User: The starting design is a nanobody against Immunity protein 22 from Bacteroidota. How does it sit?

Target: MAIWQYTFQVLPKESVNTLAEDFSFNYTDEGFDDELFWENYPLKKGFFNKINSILEKTKSWSNDIDLYGNQESNCFEVLSDNEGNVLSVSFRLDFTSNYESILRHILEFCSLNGLVILDEGLNIVPLNHGQVLSVIRNSQQMKRYKELSEEDENYY

Nanobody: QVQLVESGGGLVQAGGSLRLSCAASGFTSSKTSIHWYRQAPGKEREWVAAIMWKFGSPHYADSVKGRFTISRDNAKNTVYLQMNSLKPEDTAVYYCNVVDVGAPGPGYDYWGQGTQVTVSS

In silico complex, binder last:
Amino acid sequence: MAIWQYTFQVLPKESVNTLAEDFSFNYTDEGFDDELFWENYPLKKGFFNKINSILEKTKSWSNDIDLYGNQESNCFEVLSDNEGNVLSVSFRLDFTSNYESILRHILEFCSLNGLVILDEGLNIVPLNHGQVLSVIRNSQQMKRYKELSEEDENYY
Amino acid sequence: QVQLVESGGGLVQAGGSLRLSCAASGFTSSKTSIHWYRQAPGKEREWVAAIMWKFGSPHYADSVKGRFTISRDNAKNTVYLQMNSLKPEDTAVYYCNVVDVGAPGPGYDYWGQGTQVTVSS
Repeated sequence: MAIWQYTFQVLPKESVNTLAEDFSFNYTDEGFDDELFWENYPLKKGFFNKINSILEKTKSWSNDIDLYGNQESNCFEVLSDNEGNVLSVSFRLDFTSNYESILRHILEFCSLNGLVILDEGLNIVPLNHGQVLSVIRNSQQMKRYKELSEEDENYY
Repeated sequence: QVQLVESGGGLVQAGGSLRLSCAASGFTSSKTSIHWYRQAPGKEREWVAAIMWKFGSPHYADSVKGRFTISRDNAKNTVYLQMNSLKPEDTAVYYCNVVDVGAPGPGYDYWGQGTQVTVSS
């Protein structure tokens, strides 16, 4: 697990509004399935081409994945089927980097395009820069990173 | 969480073949992928091949294209790496790892013991 990253899922707002009363029907025995939300609001992967202005599109290991940025740092990923229909959208922020400008632009993109974000606990997070920063700063990922950094700084 | 067990390594002559297995549990979505990596002594870990679990679309590093084939057996929850036309430079410990699209990238603490492949000339 990369302890310097935090992941958000991206979903269509209309699909979330349609299904939100009953998130329990979107779970399988194996967990949350964001593909169901995209089935209810079909988009082609080209919808996300503008992310290239925020994070440069790079080559992924799979032709089914459009990768913007760097998987080891800040990135935005779009998984699609063979017809280019979106199946899953997520982004990861490297909280050891200067990620705040990237975050602002991603949140603006989501707001302008009727998208919402989920944190790692599957809670909808308002598209407010300060509130999203609070999610990252209060995360178990940040806590673990700080603990490991303190162990490396032997001050006794 | 997801548990992975690599097997099938061994000693083989150059030009020979081996099939590695990665037995996995707990994955269920179109986002799930299985990756093979290898690491020779004193060298950086190298990505070898990957397959999307649900789609079955295989992908390979240039150094192994045409010689290695990744496949899956859904009934056994197992991914295979068929390694043909083996060369001494393929000598390494081979690791498998599960990566969901959108999950954090692999870290050092996700690697098991792996399975040793040794190719003699």

Expert: With each chain numbered sequentially, CDR1 uses S30 to hydrogen-bond to target E35 and K31 to form a salt bridge with target D34. Binder S33, H35, A50, M52 and H59 surround target W61. In CDR3, V101 rests on target I65 and L79, while the backbone at G102 and A103 bonds to target R92. All structures and outcomes here are computed, with no experimental check.

User: In CDR2, F55 lies against target D64 and L87. Is a gain or loss predicted from F55N?

Expert: A loss, so the start remains the parent. Asparagine only grazes target D64, and is probably too small and polar to cover L87.

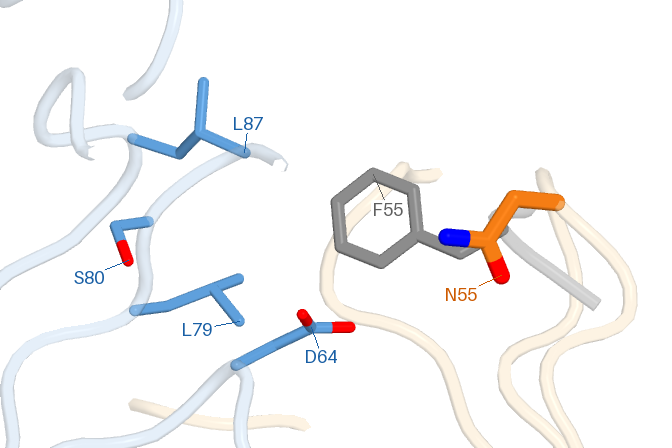
F55N beside target D64, L79, S80 and L87, with the old side chain gray, the new one orange and target residues blue. Dashes in these pictures mark polar contacts in a single prediction; the text counts only contacts that most of the models share.

User: F55L changes the same position, together with D100R in CDR3, where D100 has no lasting contact. How does this design stack up?

Expert: Ahead in the predictions, making it the parent. L55 meets target D64, D81 and L87. R100 lies against target E30 and bonds to its backbone, and binder T28 and S29 also engage E30. A positive charge plausibly suits this acidic loop, but neither replacement can take sole credit.

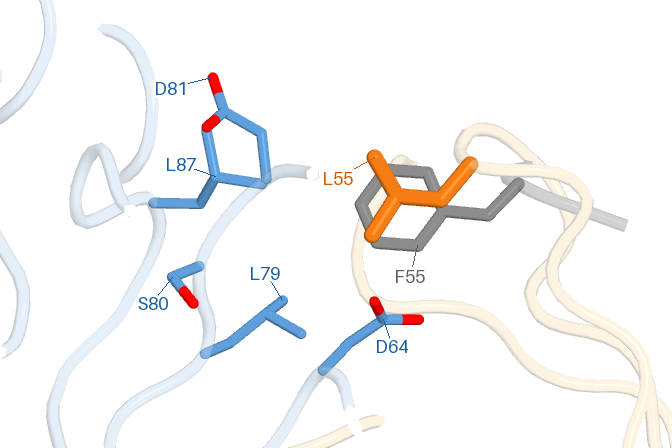
F55L with target D64, L79, S80, D81 and L87.

User: Is R100P, at that contact with target E30, an improvement?

Expert: No, it is a large predicted step backward. Proline makes no stable contact. It lacks arginine's reach and hydrogen-bond donors, and may also constrain CDR3.

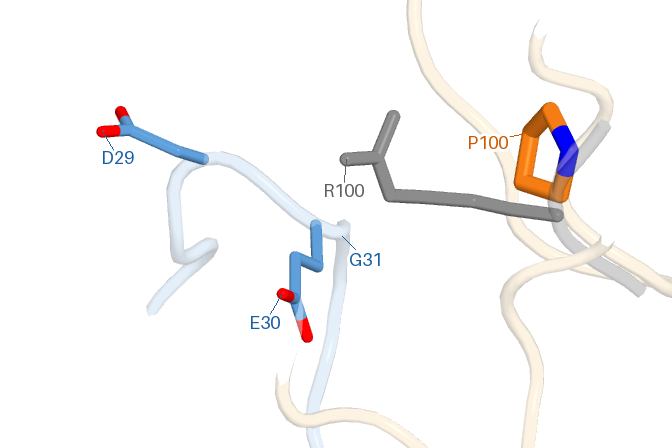
R100P near target D29, E30 and G31.

User: M52 in CDR2 rests on target W61. Is binding diminished by M52L?

Expert: No, predicted binding is about level, and the parent stays. Leucine keeps target W61 and adds D64, so either hydrophobic side chain seems to serve.

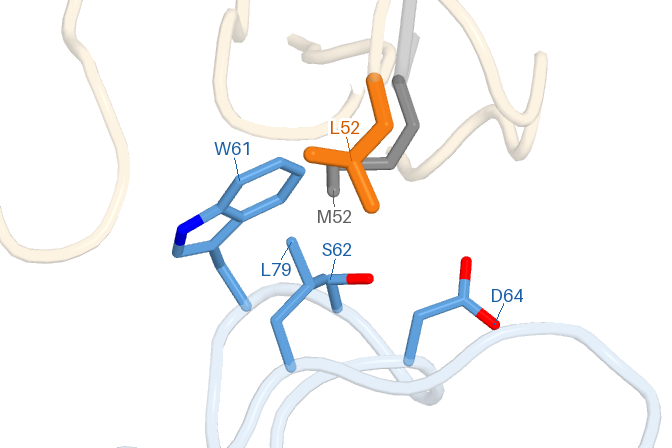
M52L with target W61, S62, D64 and L79.

User: In the parent's CDR3, G102 makes a backbone hydrogen bond to target Q9, and A103 brushes target T7. Should G102R with A103N go into affinity maturation?

Expert: No, the pair is predicted to undermine binding badly. R102 lies on target Y27, which N103 just reaches. The Q9 bond disappears, as does binder P104's contact with target E120. The loop may be displaced, though either replacement could be responsible.

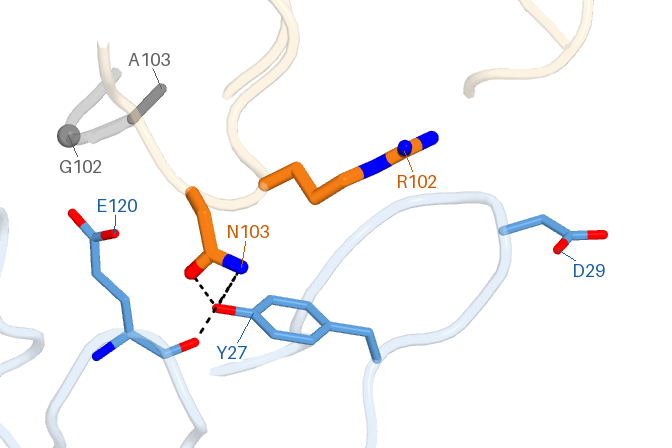
G102R and A103N with target Y27, D29 and E120, the old binder overlaid on the new pose.

User: Does G102L alone, at that same link to target Q9, reduce the hold?

Expert: No, the modelled hold becomes firmer, and this is the new parent. Leucine keeps the backbone bond and settles against target I65, E77, V78, L79, S88, V89 and S90. It probably fills a partly hydrophobic space on the strands that glycine leaves empty.

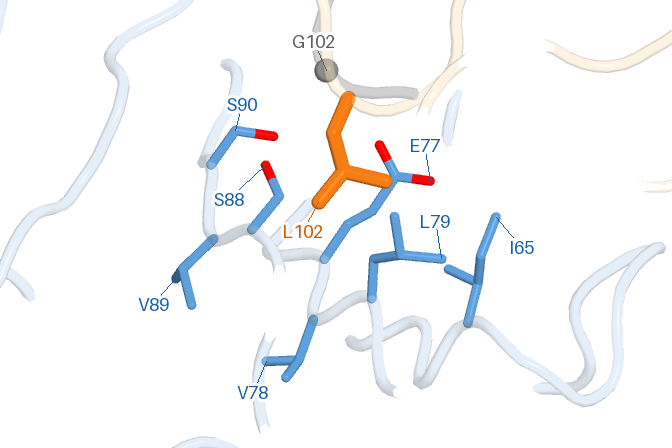
G102L among target I65, E77, V78, L79, S88, V89 and S90.

User: In CDR1, F27 skims target E30, while K31 pairs with target D34 and touches S88. Gain or loss from F27N with K31V?

Expert: A large predicted loss. N27 bonds to the target's E30 backbone, but V31 has no persistent contact, the pose shifts, and binder T28 and S29 lose their bonds to E30. Removing the salt bridge may contribute, as may losing the aromatic ring.

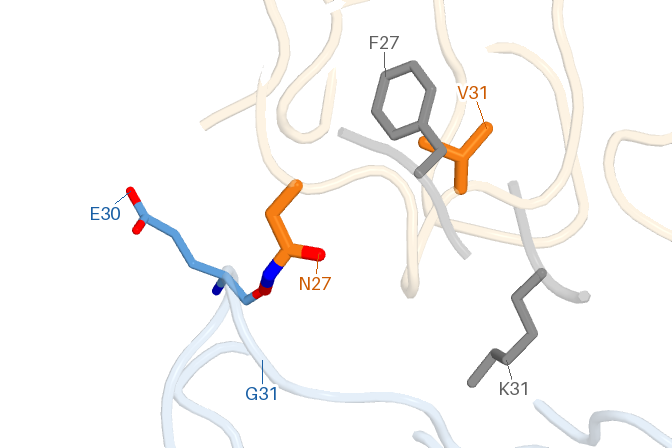
K31V and F27N with target E30 and G31, the old binder overlaid on the new pose.

User: Binder S29 touches target E30 and bonds to it through its backbone, and binder P104 sits on target T7 and E120. How does S29I with P104Y compare?

Expert: Far behind in the predictions. No reliable pose emerges, so there are no contacts to explain the result or separate the replacements.

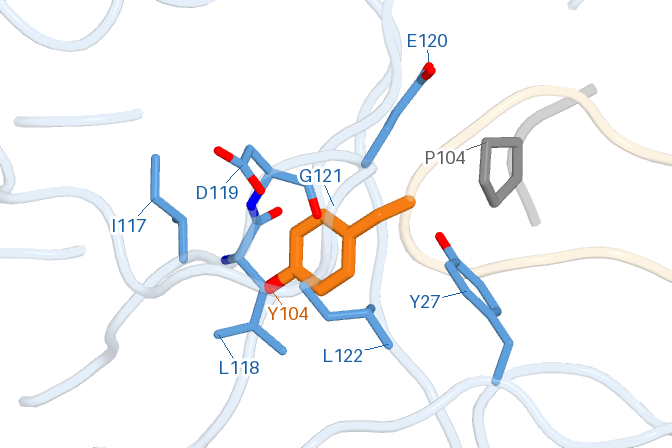
P104Y overlaid on the parent's pose, with target Y27 and I117 through L122.

User: F27 skims target E30, and L55 touches target D64, D81 and L87. Is F27L with L55I an improvement?

Expert: No, it is predicted to be on par, so the parent stays. L27 rests on target E30, and I55 meets target D64, L79 and L87. Both positions remain hydrophobic, which may be enough.

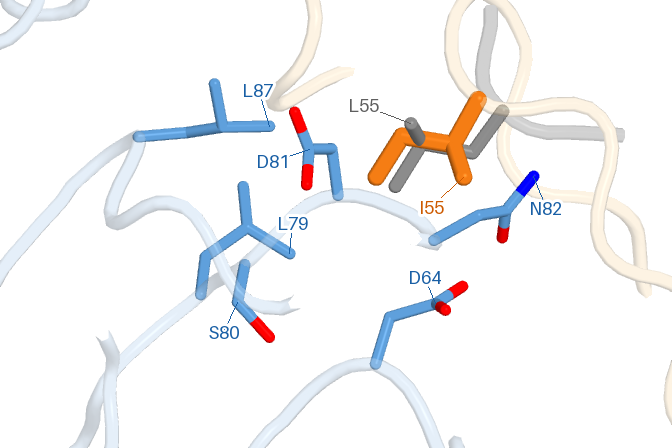
L55I with target D64, L79, S80, D81, N82 and L87.

User: Is binding diminished by L55I alone, on that same patch?

Expert: No, predicted binding is essentially unchanged, and leucine stays. Isoleucine gives up target D81 but keeps D64 and L87, suggesting that these two matter more.

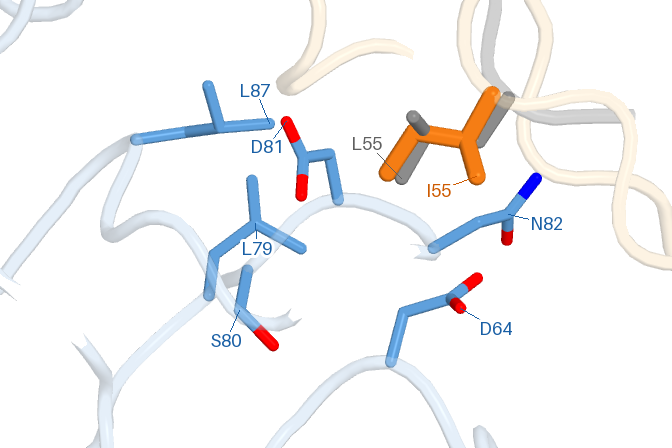
L55I alone, beside target D64, L79, S80, D81, N82 and L87.

User: Within CDR1, S29 engages target E30 and S33 touches target W61. Should S29M with S33F go forward?

Expert: No, predicted binding falls sharply. F33 reaches target W61, S62 and I65, but M29 makes no lasting contact. Binder T28 loses a bond to target E30, S30 its bond to E35, and A50 its contact with W61. The added bulk at either position may unseat CDR1.

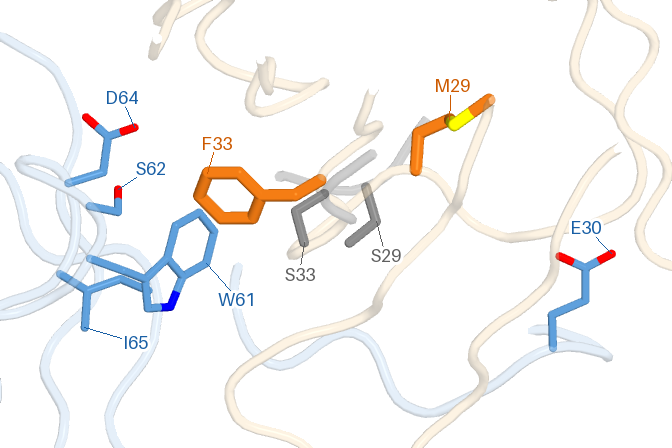
S33F and S29M with target E30, W61, S62, D64 and I65.

User: L55 still spans target D64, D81 and L87. Does L55V reduce the hold?

Expert: Yes, the computed hold weakens. Valine touches only target D81, and nearby binder S57 loses its bond to D64. Valine is hydrophobic, but apparently too short to span the patch.

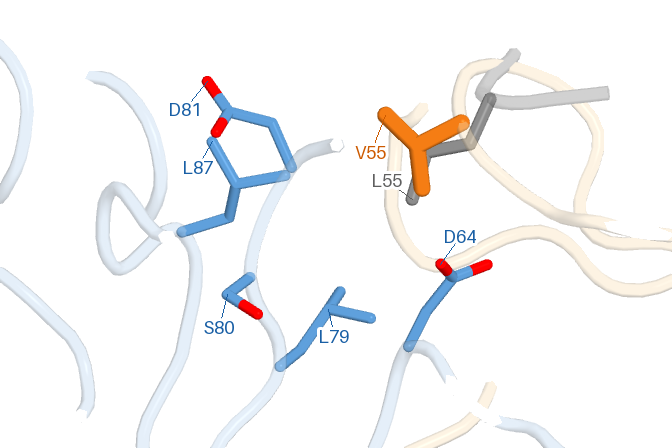
L55V with target D64, L79, S80, D81 and L87.

User: P58 in CDR2 has no stable contact, while Y108 in CDR3 lies on target D29 and E30 and bonds to the D29 and G31 backbone. Gain or loss from P58T with Y108P?

Expert: A predicted gain, and both are carried forward. Neither new residue holds a target contact, while binder V101 picks up target W61 and binder S33 loses it. These contacts do not explain the gain. Altered loop shape is a possibility, from either replacement.

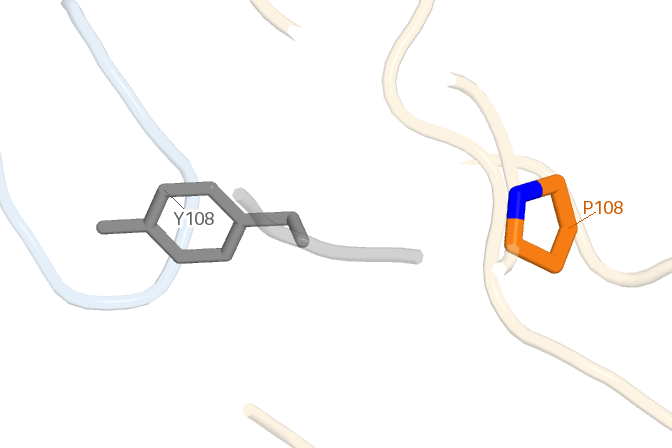
Y108P, the old binder overlaid on the new pose, with no target residue close enough to draw.

User: In this parent, F27 rests on target E30 and S30 bonds to target E35. How does F27Y with S30F stack up?

Expert: Roughly level in the predictions, so neither is kept. Y27 stays on target E30, and F30 lies against target E35 and L87, perhaps making up for the lost hydrogen bond.

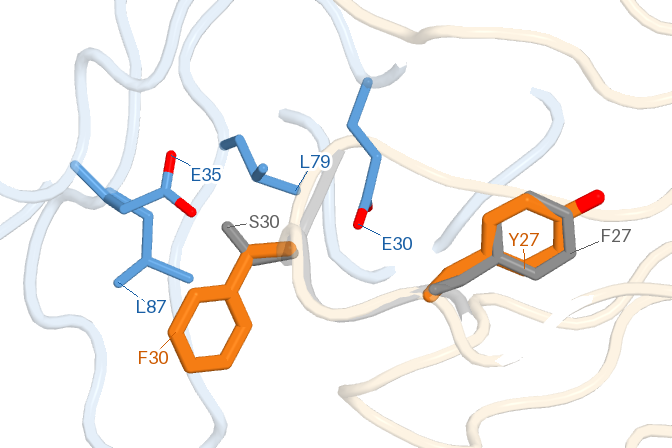
S30F and F27Y with target E30, E35, L79 and L87.

User: G26 in CDR1 grazes target E30, and P104 sits on target T7 and E120. Is G26S with P104L an improvement?

Expert: No, it is predicted to be on par. S26 has no lasting contact. L104 spreads across target T7, F8, Q9, Y27, F32, D119 and E120, but binder L102 loses its backbone bond to Q9, which may offset the wider coverage.

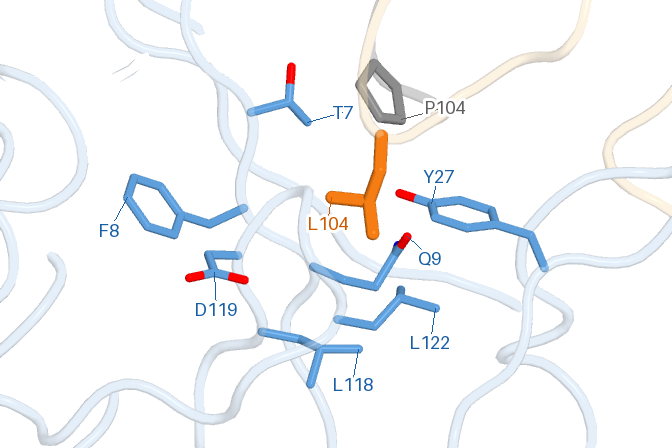
P104L with target T7, F8, Q9, Y27, L118, D119 and L122.

User: Which design is best overall, and what does this target want?

Expert: The best carries F55L, P58T, D100R, G102L and Y108P. It is predicted to bind far better than the start, with a confidently modelled interface.

Final sequence: QVQLVESGGGLVQAGGSLRLSCAASGFTSSKTSIHWYRQAPGKEREWVAAIMWKLGSTHYADSVKGRFTISRDNAKNTVYLQMNSLKPEDTAVYYCNVVRVLAPGPGPDYWGQGTQVTVSS

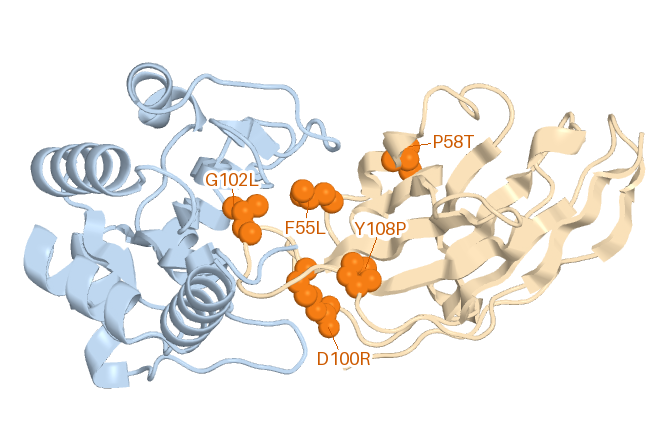
The final complex, target pale blue and binder pale orange, with side chains that differ from the start as orange spheres.

The predictions favor leucine at binder position 102, against the target strands around L79, and leucine or isoleucine at 55, long and hydrophobic enough to span target D64 and L87. Target W61 is enclosed by binder H35, A50, H59, V101 and a hydrophobic residue at 52, either methionine or leucine. The acidic stretch from target D29 to E35 appears to suit positive charges at binder 31, 54 and 100, with small hydrogen-bonding residues at 28, 29 and 32. T58 and P108 are favored as a pair, for unclear reasons.

The predictions argue against asparagine or valine at 55 and proline at 100. They also disfavor G102R with A103N, F27N with K31V, S29I with P104Y and S29M with S33F, although the blame within each pair is unresolved.